Target, a nucleotidyltransferase substrate binding protein from Pseudomonadota: MSLNFDPMARCIHTLEESLSHLDRCDSSEILHEVFRNAVIKGFELTLEISGKALRKSLQEYTGNPGAVNKLVFKDLFRHAARHEIMTIEEVERWFAYRDSRNDTAHDYGEQFATEVMGMIRTFVKDARHLHRVLEERHGASPKA

Starting nanobody: EVQLVESGGGLVQAGGSLRLSCVASGIISSSAQLAWYRQPPGNERDWVATIRGKATFYADSVKGRFTVSRDNAKNTLYLQMNSLEPEDTATYYCWDNARKIWGQGTLVTVSS

The predicted pose of the binder on its target:
Amino acid sequence: MSLNFDPMARCIHTLEESLSHLDRCDSSEILHEVFRNAVIKGFELTLEISGKALRKSLQEYTGNPGAVNKLVFKDLFRHAARHEIMTIEEVERWFAYRDSRNDTAHDYGEQFATEVMGMIRTFVKDARHLHRVLEERHGASPKA
Amino acid sequence: EVQLVESGGGLVQAGGSLRLSCVASGIISSSAQLAWYRQPPGNERDWVATIRGKATFYADSVKGRFTVSRDNAKNTLYLQMNSLEPEDTATYYCWDNARKIWGQGTLVTVSS
Repeated sequence: MSLNFDPMARCIHTLEESLSHLDRCDSSEILHEVFRNAVIKGFELTLEISGKALRKSLQEYTGNPGAVNKLVFKDLFRHAARHEIMTIEEVERWFAYRDSRNDTAHDYGEQFATEVMGMIRTFVKDARHLHRVLEERHGASPKA
Repeated sequence: EVQLVESGGGLVQAGGSLRLSCVASGIISSSAQLAWYRQPPGNERDWVATIRGKATFYADSVKGRFTVSRDNAKNTLYLQMNSLEPEDTATYYCWDNARKIWGQGTLVTVSS
């Protein structure tokens, strides 16, 4: 009984490509704004699909999948730490990502671009790590 | 009206350390997004570090050398700067993202 995390991997890849394109753009070009918007949307979508993927994983560990289905986003990540899917430091970063999405505003200017991009670059690493852990636990190989 | 006041800047030799403080005149939520920025002489203001809740984030140029932290009881944001280099010379500002306010800045000069 394996789970499919390919949709999560595709979201991460698209986000990585958008970041790569943004890194190559001059900030004065219209394409820079296009790629910046793609990065922000990719962050939102990848955050959402990561929560869904984690929920599916946690449902496999419990005798009460209905209780896991009712957990809010942050509680999913608290449970992830209990099951050694991620560290407490990672959980605190996922909380910050969720809160940043909820505070979403189009802040134009230097501090918006630089600060937000720095957080999103860390997010990509965390999402890749989570995807690897989920694949290892639930891919084609059974876990004991 | 909340105001932010930075302190702790000064002249330091390369390889040295400094600790900056940013004191808020009013209560800052424990979940607030607070940041340090710096403006090198003749350049634009660059992002340095952000703290939100217990999560911290850093620009690549300062990772491993700088540590951002906060003391919620004192409404104070800190930046511990270690292994300072001449390119760290700048005026350092704290930033409250929710209120969109800056402090007045504190100058850090790193001599070789």

The site is a helical surface spanning roughly target residues 89 to 122, where acidic side chains such as E92, D99 and E115 lie among the less polar A96, Y97, F112 and M119. Both chains are numbered sequentially, with no antibody scheme. All structures and binding outcomes here are computed estimates, and none has been measured. Each step swaps binder residues in the template, the best design so far, and is compared with it.

What does T50A/K54S/F57L, all in CDR2, do to the starting design? It is predicted to bind far worse, and no reliable pose emerges. In the template, binder T50 hydrogen-bonds to target E115, K54 rests against target E92, and the F57 ring lies across target R93, A96, Y97, M119 and T122. The swaps remove a hydroxyl, a positive charge and a ring at once, so their shares cannot be separated.

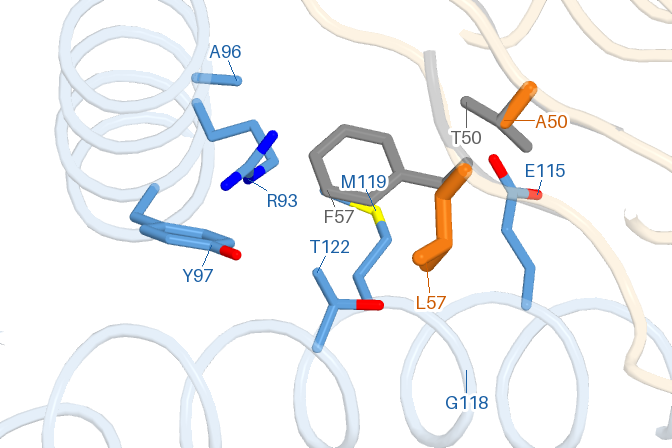
F57L and T50A overlaid on the earlier pose near target Y97, E115 and M119, with old side chains gray, new ones orange and target residues blue. Throughout, dashed lines are the polar contacts of just the one model drawn; only those that persist from model to model count as bonds in the text.

How does A98S in CDR3 fare? It is expected to enhance affinity, and it joins the template. Neither alanine nor serine keeps steady contact with the target, so the contacts do not explain the gain.

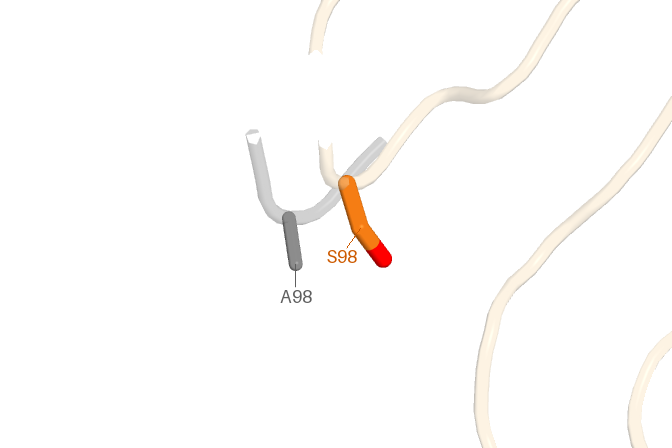
A98S, with no target residue close enough to draw.

What follows from K54E/A55W/F57E in CDR2? Computed binding goes down sharply, with no dependable pose. Glutamate replaces the lysine beside acidic target E92, a bulky tryptophan replaces the alanine against target R93, and another glutamate takes the ring's largely nonpolar berth. Repulsion, crowding and a buried charge are all plausible causes.

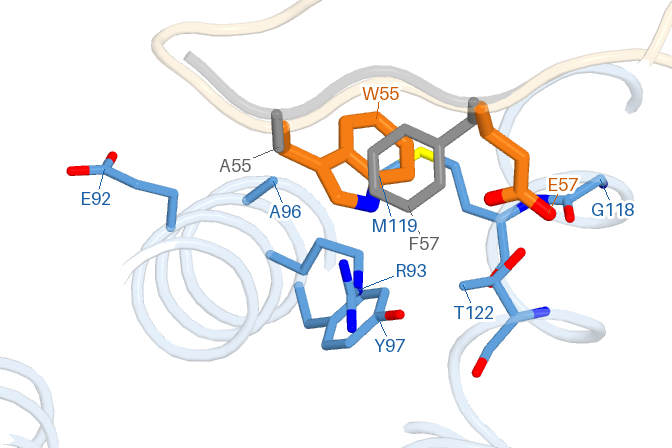
F57E and A55W overlaid on the earlier pose near target R93, Y97 and M119.

And T50H/A55P/F57Y in the same loop? This variant is predicted to bind worse, and it docks differently. Binder H50 hydrogen-bonds to target Q111 as well as E115, but P55 has no steady partner, and Y57 leaves the phenylalanine's patch for target T114 and E115. The added hydrogen bond apparently does not make up for the lost packing.

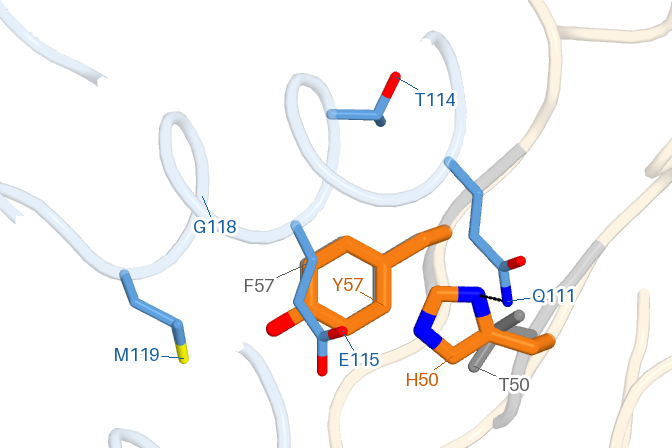
F57Y and T50H near target Q111, T114 and E115, with the old binder overlaid on the new pose.

What is the effect of A55Q/F57V? It is expected to reduce affinity greatly, and the complex cannot be placed with confidence. Valine is hydrophobic but probably too short to span the surface from target R93 to T122, while glutamine may crowd R93. Neither swap is tested alone.

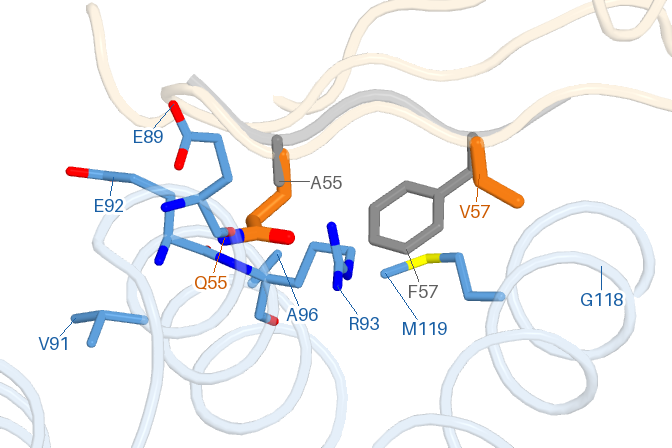
F57V and A55Q overlaid on the earlier pose near target R93, A96 and M119.

What happens with Q33G/R52E, in CDR1 and CDR2? Computed binding falls steeply, leaving no trustworthy pose. Binder Q33 hydrogen-bonds to target S100 and E115 in the template, and R52 lies against target A96 and D99 while forming a salt bridge with D103. Glycine has no side chain for those bonds, and glutamate is likely repelled by the aspartates.

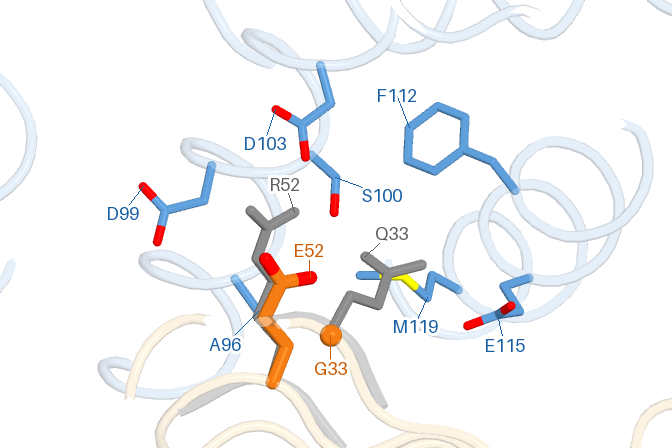
R52E and Q33G overlaid on the earlier pose near target D99, S100, D103 and E115.

What does K54S do by itself? The design is predicted to bind worse. The long lysine leans on target E92, whereas serine only grazes E89 and E92. Binder R52 gains a salt bridge to target D99, but in this template that seems not to repay the lost contact.

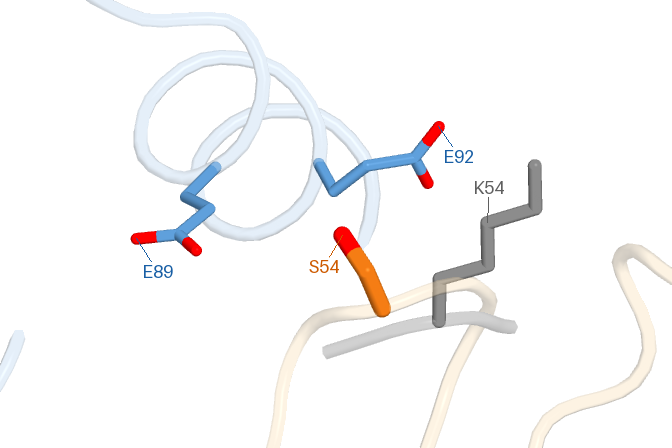
K54S near target E89 and E92.

How about T50Y/F57L in CDR2, with K100N in CDR3? Computed binding drops far below the template's, and no pose is convincing. The swaps put a large ring where threonine bonds to target E115, shrink the side chain facing target M119 and T122, and remove the charge behind a salt bridge to target D107. Any of these could contribute.

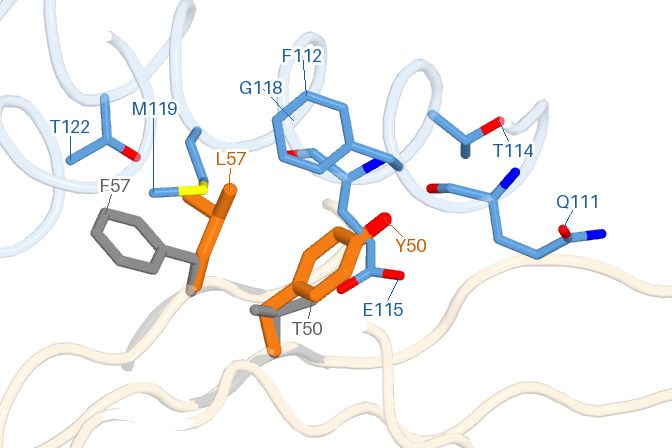
F57L and T50Y overlaid on the earlier pose near target E115, M119 and T122.

What comes of Q33K/R52L/W95F, one swap in each CDR? Computed binding goes up, and all three enter the template. Binder K33 keeps the hydrogen bond to target S100, runs along A96 and D99, and forms salt bridges with D103 and E115. L52 gives up the arginine's salt bridge and nestles against target E92, F95 and A96. Binder F95 meets target F112, whereas the tryptophan only brushed E115.

Elsewhere, binder T50 reaches target M119 and the K54 contact with target E92 becomes a backbone hydrogen bond, while the binder's Y37 and K100 lose their links to target E115 and D107. A reasonable reading is that positive charge now sits among the acids and nonpolar groups face nonpolar ones, though no single swap can be credited.

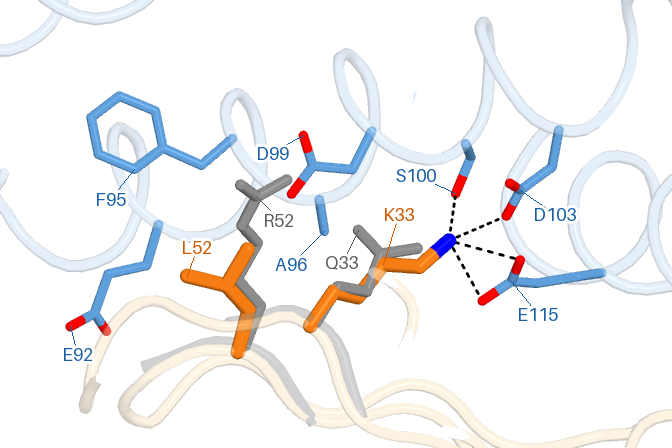
Q33K and R52L near target F95, A96, D103 and E115, with the old binder overlaid on the new pose.

Where does L52D/A55T/N97S, across CDR2 and CDR3, lead? It is predicted to bind much worse and yields no reliable pose. Aspartate brings negative charge beside target E92 and nonpolar target F95 and A96, probably a poor match for both. Threonine adds bulk near target R93, and serine may be too short for the hydrogen bond from binder N97 to target D103.

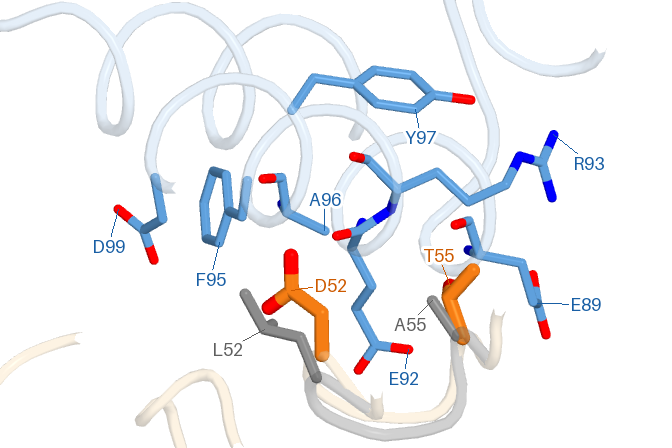
L52D and A55T overlaid on the earlier pose near target E92, R93, F95 and A96.

What does the CDR3 pair F95L/N97M do? It is expected to reduce affinity substantially, and the pose shifts. Binder L95 loses the ring's contact with target F112. M97 trades the bond to target D103 for contact with E115 and a backbone hydrogen bond to Q111. Binder K33 also slips off target A96 and S100, suggesting that the disturbance spreads beyond CDR3.

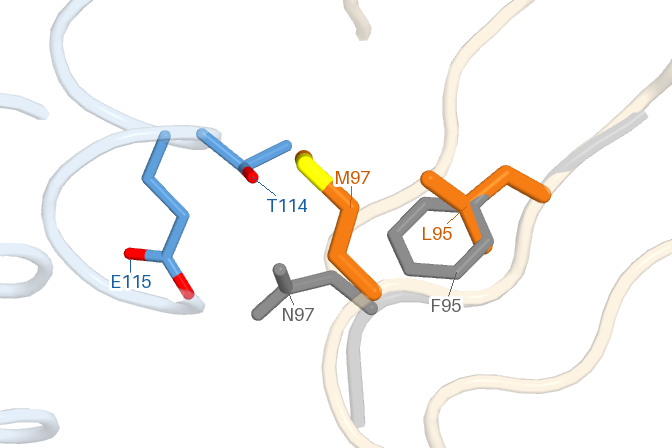
N97M and F95L near target T114 and E115, with the old binder overlaid on the new pose.

And N97L alone? Computed binding goes down heavily, with no settled pose. Leucine is close to asparagine in size, but its side chain cannot hydrogen-bond to target D103. The small polar amide may suit these acidic surroundings or help shape the loop.

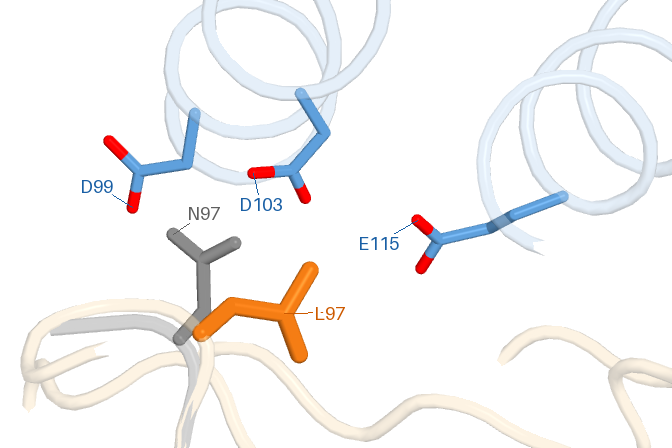
N97L overlaid on the earlier pose near target D99, D103 and E115.

What is the result of K54S/T56I in CDR2? The pair is predicted to bind better, and both swaps are carried forward. Binder S54 keeps the backbone hydrogen bond to target E92 and adds one through its side chain. Position 56 has no steady target contact before or after, and binder F57 loses touch with target A96. K54S alone lowered computed binding earlier, so either the remodelled interface now lets serine reach E92 or isoleucine helps indirectly.

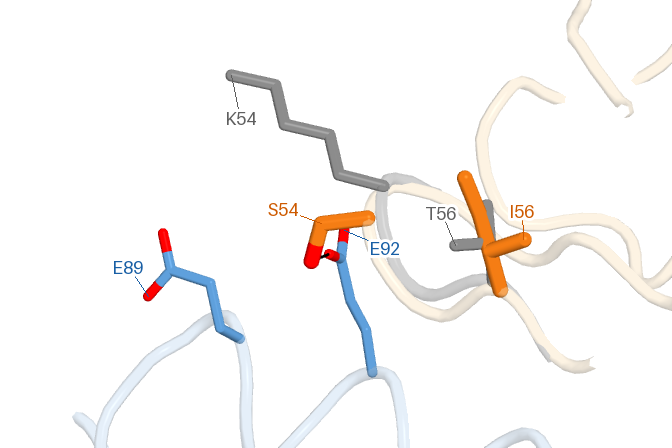
K54S and T56I near target E89 and E92.

How does S54Y/F57Y compare? It is expected to reduce affinity by a wide margin. Binder Y54 touches target E89 and keeps the backbone bond to E92, but loses the side-chain bond. Y57 hydrogen-bonds to target Y97 and stays against M119 and T122, yet no longer packs against R93 or Y97. Either loss may matter.

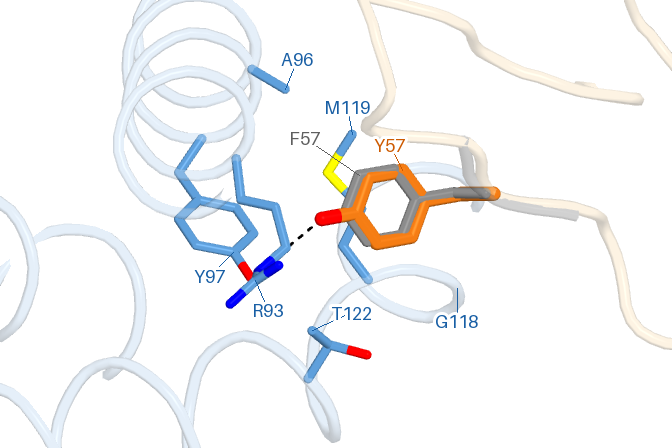
F57Y near target R93, Y97, M119 and T122.

What about S54H/F57M/N97K? The design is predicted to bind far worse. Binder H54 preserves the bonds to target E92, and M57 covers the same residues as phenylalanine. K97 forms salt bridges with target D103 and E115, where the asparagine in this template only skims D99. Framework E44 does approach the like-charged target E110, but the contacts do not readily explain so large a drop.

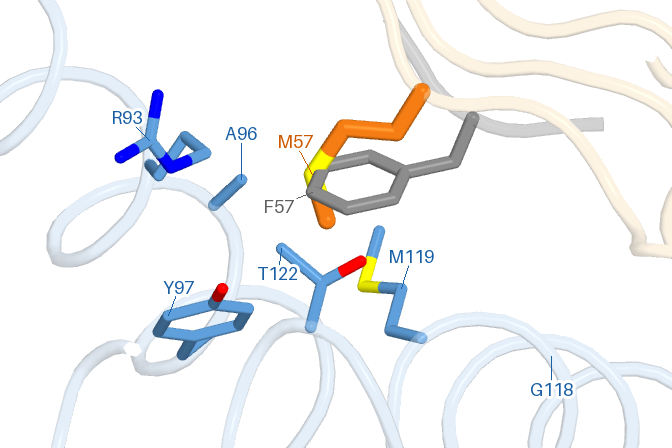
F57M near target R93, Y97, M119 and T122.

What happens under A32G/G53S/I56T, in CDR1 and CDR2? Computed binding declines steeply, and the pose moves. Binder G32 and S53 only graze target D99 and A96, and T56 has no steady contact. Despite new contacts elsewhere, framework Y37 leaves target F112 and W47 leaves target E115 and G118. Moving a glycine from one loop to another may alter backbone shape enough to unseat the framework.

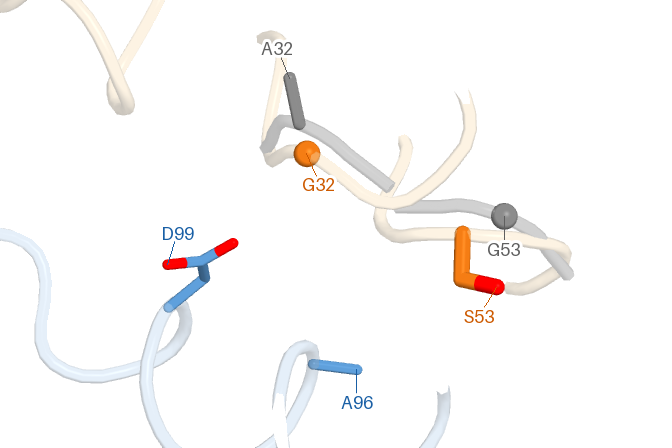
G53S and A32G near target A96 and D99, with the old binder overlaid on the new pose.

What does F95H in CDR3 do? Computed binding stays about the same, and the template keeps phenylalanine. Histidine also lies against target F112, and binder K33 regains a salt bridge to target D103. A flat ring seems to serve here even when it is more polar.

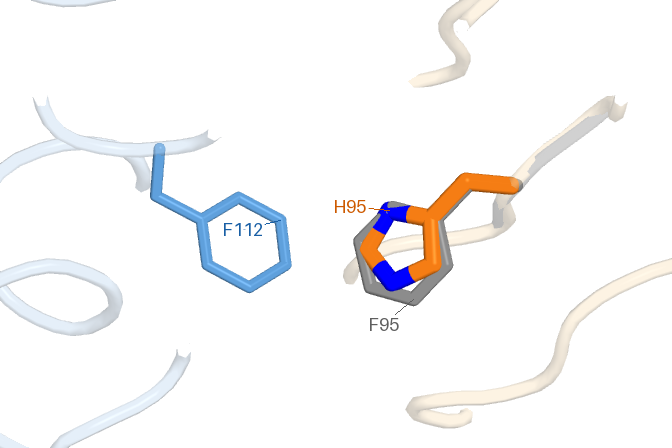
F95H beside target F112.

The best design overall carries Q33K/R52L/K54S/T56I/W95F/A98S. It has a confidently modelled interface and is predicted to bind far better than the start.

Final nanobody: EVQLVESGGGLVQAGGSLRLSCVASGIISSSAKLAWYRQPPGNERDWVATILGSAIFYADSVKGRFTVSRDNAKNTLYLQMNSLEPEDTATYYCFDNSRKIWGQGTLVTVSS

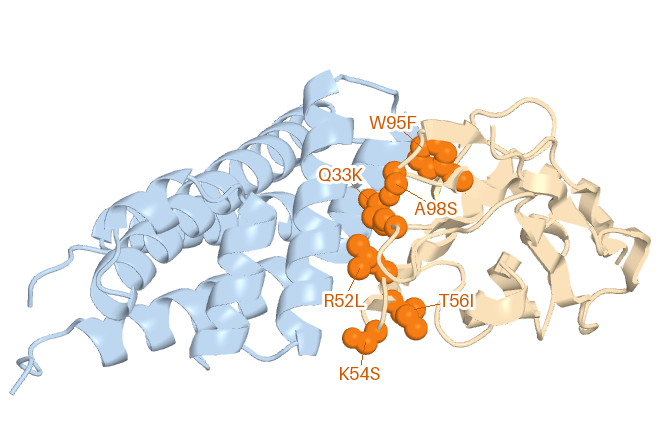
The whole final complex, with the target pale blue, the binder pale orange and side chains that differ from the start as orange spheres.

For this target, the predictions favor a binder that covers the nonpolar patches and meets the acids with well-placed partners. Binder 57 appears to want phenylalanine, lying across target R93, Y97, M119 and T122. Every variant replacing it has lower computed binding, although each carries other swaps too. Leucine at binder 52 suits target F95 and A96, and phenylalanine or histidine at binder 95 suits target F112, with framework Y37, W47 and W102 adding aromatic cover nearby.

The favored polar partners are binder K33 for target S100 and E115, T50 for target E115, framework D46 for target T114 and, alongside I56, S54 for target E92. The predictions also favor keeping binder A55 small and retaining N97 and S98. They argue against acidic side chains in CDR2, bulk at 50 or 55, leucine at 97, and assuming that an extra salt bridge or hydrogen bond makes a better design.